A binder for this site had to hold on to a surface of small hydrophobic side chains, prolines and exposed backbone, with acidic residues nearby. Such a surface poses a mixed problem, since covering its greasy parts can also take water away from polar groups, which then need new partners. The target was a DUF1918 domain-containing protein from Actinomycetes, and the sequence used may be one domain of it.

Target sequence: MKANVGDWLVIKGTTTERSDQRGLITEVHSADGSPPYVVRWLATGHVATVVPGPDAIVVTPEEQQAADKRAQERAAHRGTND

Starting binder: SRRIRRYARRLRRDPSDPEALREVLRAARRAGFPYDEDVRENLRYFRDQGSEAGIIYFLSIVFGEQ

Modelled complex:
Amino acid sequence: MKANVGDWLVIKGTTTERSDQRGLITEVHSADGSPPYVVRWLATGHVATVVPGPDAIVVTPEEQQAADKRAQERAAHRGTND
Amino acid sequence: SRRIRRYARRLRRDPSDPEALREVLRAARRAGFPYDEDVRENLRYFRDQGSEAGIIYFLSIVFGEQ
């Protein structure tokens, strides 16, 4: 796993009612982008040094923005053809 | 390594194993964990995965091995 400062660490929730947990990667101390990462969890603001587990993925800011745009478009989408 | 597997087994059995935990905390400072609390939280996370394999993976990063 490789990551850069500004990427997002996303951890899948443990139940269908629990949202994915997102943390901003604020520090990467390895030369090759390997873990551990310093992460600020979005929901709590808590900052910790983390080794990502198998339920974690790295999402670039560009990927996150693209996913947000697609979700926004789907939520707003209606078949309004004239 | 045998050392990593041995420590992983001990920490799976007893997350407060004094020898294993001491060595993990010591190595973790070199691996970029300045706070023991974060190391303990990571150990708990991998231990909660339910197998020794997750702990071995975490320790391989802490000790700088595969």

All structures and binding outcomes described here are computed predictions, and none came from an assay.

In the starting model, the binder's Phe33, Phe46, Tyr57, Phe58 and Ile61 gathered around target Val51. From helix 3, Asp38 hydrogen-bonded to the backbone of target Thr49, Asn42 to the backbone of target Thr49 and Val51, and Tyr45 to target Asp55. Each design below mutated the best binder so far, called the parent sequence.

## Design 1: A loop proline

Pro34→Arg was expected to enhance affinity. The proline, in the loop before helix 3, had only grazed target Thr49, whereas arginine formed a salt bridge with target Glu27. Its reach and positive charge probably explained the gain, and this design became the parent sequence.

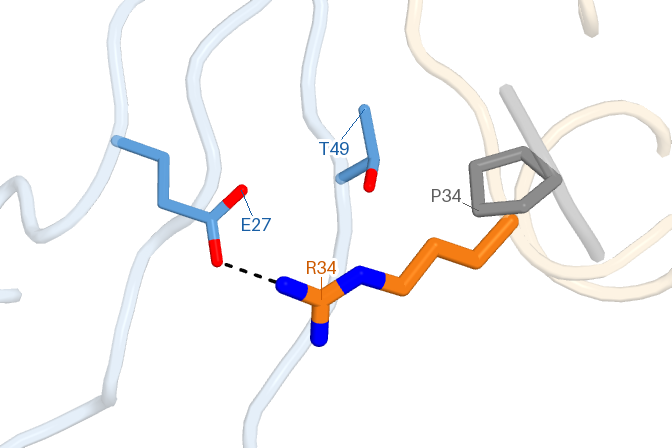
Pro34→Arg beside target Glu27 and Thr49, with the old side chain gray, the new one orange and target residues blue. Each close-up shows one of several predicted models, with close polar atoms joined by dashes; the discussion ignores those that don't recur across predictions.

## Design 2: Positions 38 and 58

Asp38→Arg + Phe58→Tyr was predicted to bind far more weakly. In the parent sequence, Asp38 lay against target Ala48 and bonded to the Thr49 backbone, while Phe58 in helix 4 met target Val51. The variant could not be placed reliably, so its contacts were unknown and neither mutation could be blamed alone.

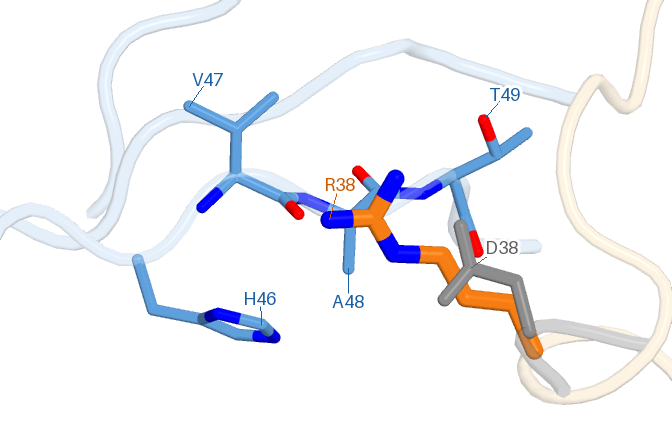
Asp38→Arg, overlaid on the parent's pose, with target His46, Val47, Ala48 and Thr49.

## Design 3: Neighboring aromatics

Tyr57→Glu + Phe58→Ile gave a much poorer predicted binder. Tyr57 had brushed target Pro35, Val51 and Pro52, and Phe58 had rested on that valine. No trustworthy arrangement emerged afterward. Removing both rings while adding a charge beside a hydrophobic patch may have undermined this face of helix 4.

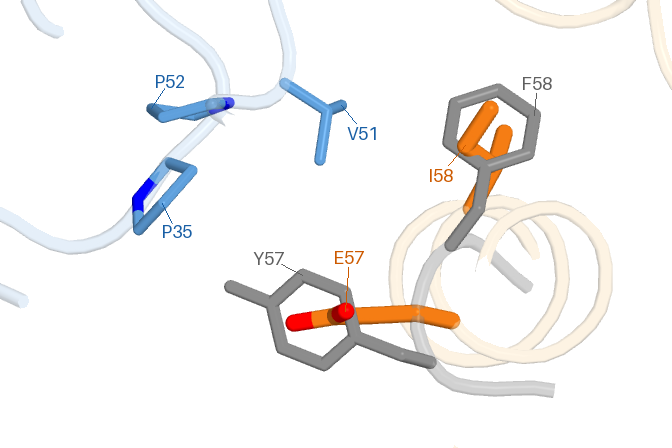
Tyr57→Glu + Phe58→Ile with target Pro35, Val51 and Pro52.

## Design 4: The loop phenylalanine

Phe33→Leu underperformed in silico. Phenylalanine had spanned target Pro36, Thr49 and Val51, but leucine no longer reached the valine, suggesting that the broader ring mattered. Binder Tyr45 also lost its contact with target Gly53. New hydrogen bonds, from binder Glu41 to target His46 and from binder Tyr57 to the target's Pro52 backbone, did not make up the difference.

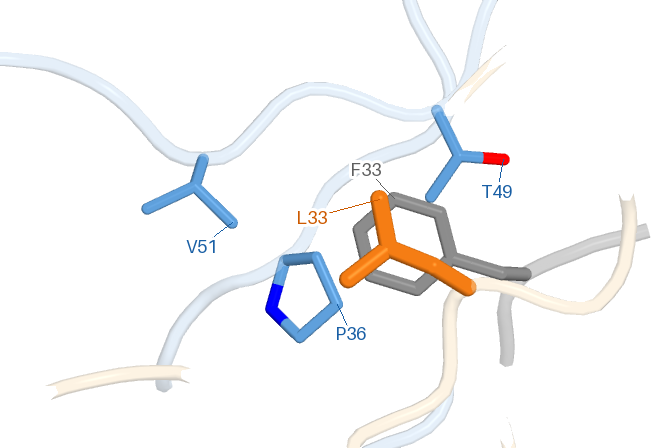
Phe33→Leu with target Pro36, Thr49 and Val51.

## Design 5: Moving a tyrosine

Tyr57→Leu + Ile61→Tyr was expected to reduce affinity. Leu57 gave up the light contacts that tyrosine had made, while Tyr61 sat against target Pro35 and Val51, as isoleucine had. The larger side chain at 61 thus found no new partners, though either mutation could have caused the decline.

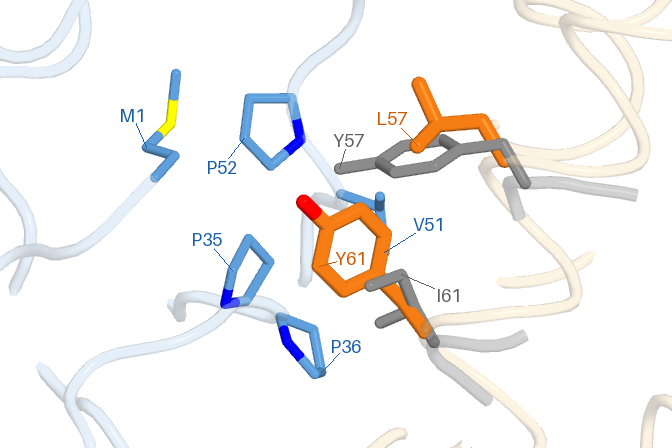
Tyr57→Leu + Ile61→Tyr with target Met1, Pro35, Pro36, Val51 and Pro52.

## Design 6: Two aliphatic side chains

Asn42→Leu + Phe58→Val was predicted to be severely damaging, and the model left the binder's placement uncertain. Leucine is close to asparagine in size but lacks the amide that had bonded to the backbone of target Thr49 and Val51. Valine at 58 also offered less surface for covering target Val51. Both losses were plausible causes.

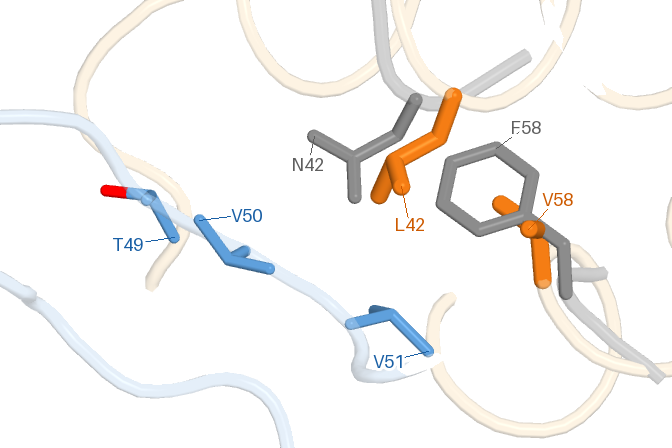
Asn42→Leu + Phe58→Val, overlaid on the parent's pose, with target Thr49, Val50 and Val51.

## Design 7: A reversion and a hydroxyl

Arg34→Pro + Phe46→Tyr produced a poorer predicted binder. In helix 3, Tyr46 kept the ring's contacts with target Val51 and Gly53 and added hydrogen bonds to the backbone of target Val51, Pro52 and Gly53. Proline, however, removed the salt bridge to target Glu27, a loss that may have outweighed any benefit from the hydroxyl.

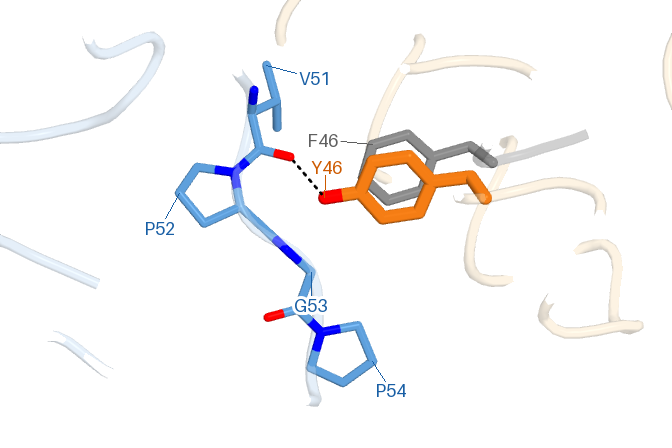
Phe46→Tyr with target Val51, Pro52, Gly53 and Pro54.

## Design 8: Positions 32 and 42

With Gly32→Leu + Asn42→Trp, predicted binding was far weaker. Gly32, in the loop, had skimmed target His29 and Thr49, and the variant yielded no dependable complex. Tryptophan probably could not reproduce the small amide's fit against the target backbone, but its effect was not separated from the leucine's.

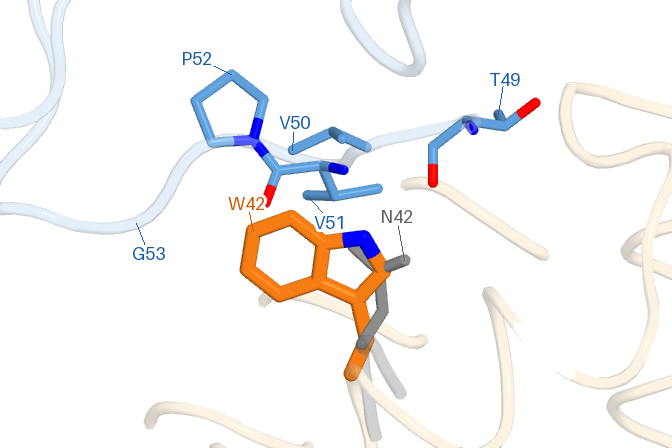
Asn42→Trp, overlaid on the parent's pose, with target Thr49, Val50, Val51, Pro52 and Gly53.

## Design 9: The loop tyrosine

Tyr35→Arg was predicted to be tolerated, with essentially no change. Neither side chain made a lasting contact with the target, which fitted the neutral result. The parent sequence remained design 1.

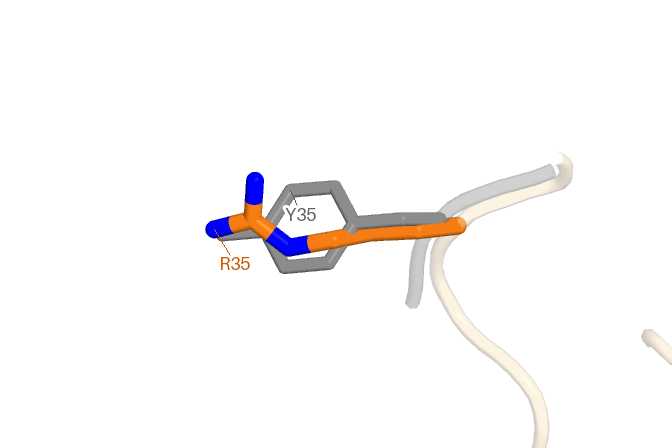
Tyr35→Arg, with no target residue near enough to draw.

## Design 10: Beta-branched side chains

Arg34→Val + Ile61→Thr underperformed the parent sequence in silico. Val34 only grazed target Thr49 and could not pair with target Glu27. Thr61 still touched target Pro35 and Val51, but brought a polar group to them. Elsewhere, binder Tyr57 gained a bond to the target's Pro52 backbone, and binder Tyr45 slipped off target Gly53. The missing salt bridge was a likely contributor.

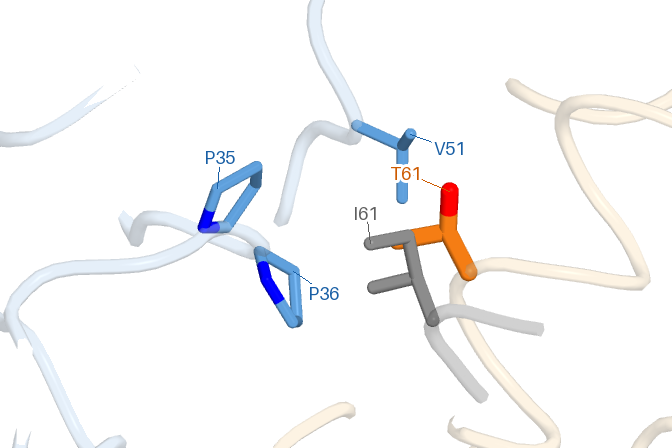
Ile61→Thr with target Pro35, Pro36 and Val51.

## Design 11: Positions 34 and 61

Arg34→Pro + Ile61→Val was expected to reduce affinity. The salt bridge to target Glu27 disappeared again, and the shorter Val61 kept its contact with target Val51 but lost target Pro35. This made three declines upon replacing Arg34, each with a different accompanying mutation, which supported the lesson of design 1.

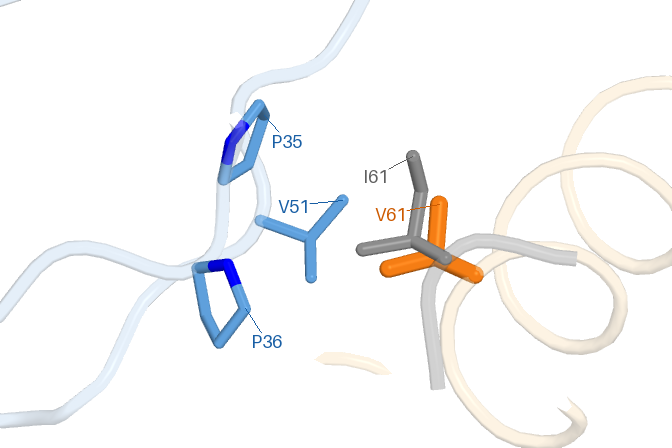
Ile61→Val with target Pro35, Pro36 and Val51.

## Design 12: Arginine and histidine

Tyr35→Arg + Phe46→His was predicted to bind more tightly and became the parent sequence. Position 35, previously unengaged, now hydrogen-bonded to the backbone of target Val47. Binder His46 exchanged phenylalanine's packing against target Val51 and Gly53 for a bond to the Val51 backbone. Binder Tyr45 also gained contact with target Pro52 and a bond to the Gly53 backbone.

Because Tyr35→Arg alone had been neutral, the gain probably required the histidine, either by itself or with the arginine. A smaller, polar ring plausibly suited this stretch of exposed backbone.

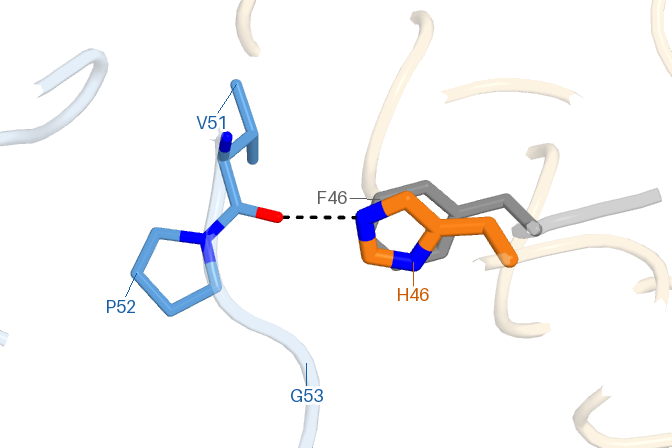
Phe46→His with target Val51, Pro52 and Gly53.

## Design 13: The helix 3 asparagine

Asn42→Tyr was expected to reduce affinity sharply. Asparagine had bonded to the backbone of target Thr49 and Val51 while lying against Val50, and with tyrosine the model could not settle on a binding mode. This mutation isolated position 42. Together with the leucine and tryptophan variants, it suggested a need for a compact amide that can both donate and accept hydrogen bonds.

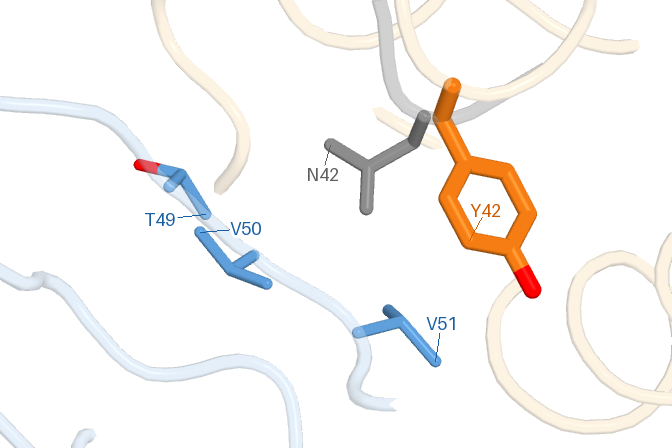
Asn42→Tyr, overlaid on the parent's pose, with target Thr49, Val50 and Val51.

## Design 14: Two valines in helix 4

Glu52→Val + Ile61→Val outperformed the parent sequence in silico, and both mutations were carried forward. Binder position 52 had no stable target contact before or after, and Val61 met target Val51 just as isoleucine had. Binder Arg35 even lost its bond to target Val47. The contacts did not explain the gain.

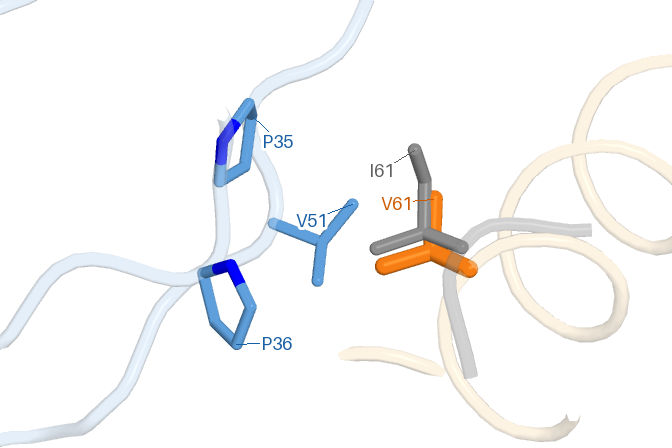
Ile61→Val with target Pro35, Pro36 and Val51.

## Design 15: The C-terminal tail

Gly64→Ala + Glu65→His left predicted affinity about the same and was not kept. Neither original residue had engaged the target steadily, nor did Ala64, while His65 only brushed target Pro35 and Pro36. Binder Arg35 regained its bond to the target's Val47 backbone, but binder Tyr45 lost contact with target Ile11.

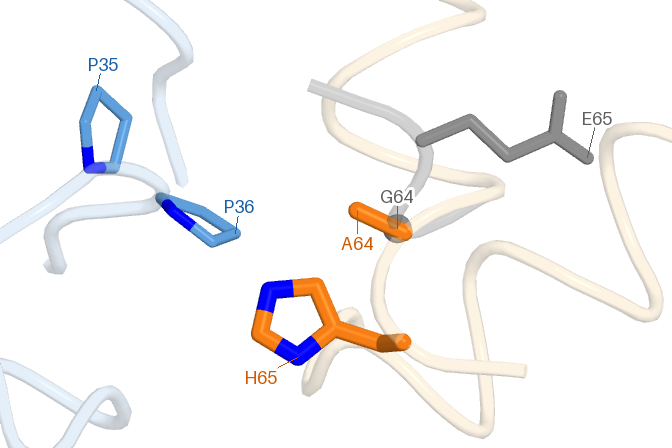
Gly64→Ala + Glu65→His with target Pro35 and Pro36, the old binder overlaid on the new pose.

## Design 16: Positions 32 and 57

Gly32→Ile + Tyr57→Phe was predicted to be damaging. Glycine had grazed target Thr49, and isoleucine added only a faint touch on target His29. Phe57 stayed on target Val51. Binder Val61 gained contact with target Pro36, but binder Phe33 came away from target Val51. That loss echoed design 4 and may have mattered, whichever mutation caused it.

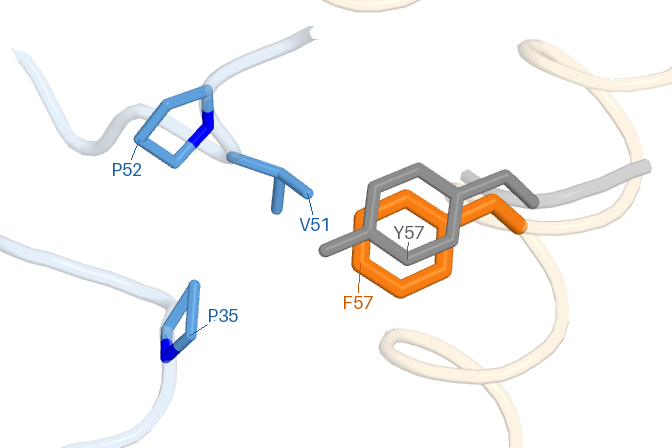
Tyr57→Phe with target Pro35, Val51 and Pro52.

## What the predictions favored

Design 14 was the best overall and a far better predicted binder than the start, with a confidently modelled interface. It carried Pro34→Arg + Tyr35→Arg + Phe46→His + Glu52→Val + Ile61→Val.

Final binder: SRRIRRYARRLRRDPSDPEALREVLRAARRAGFRRDEDVRENLRYHRDQGSVAGIIYFLSVVFGEQ

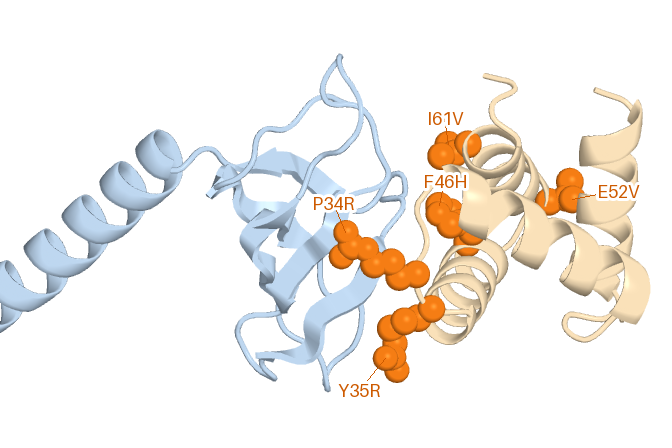
The whole final complex, with the target pale blue, the binder pale orange and side chains that differ from the start as orange spheres.

The predictions favored a binder that offered polar partners to the target backbone from Thr49 to Gly53. Binder Asn42 had the strongest support, joined by Asp38, a small polar ring at 46, and Tyr45, which also bonded to target Asp55. They likewise favored a hydrophobic cluster around target Val51, with aromatic rings at binder positions 33, 57 and 58 and an aliphatic side chain at 61. At binder position 34, they preferred a long, positive side chain that could reach target Glu27.

The clearest things to avoid were replacing Asn42 with a bulky or nonpolar residue, shrinking Phe33 to leucine and giving up Arg34. Changes to Tyr57 or Phe58 also accompanied weaker predicted binding every time, although these were only tested alongside other mutations.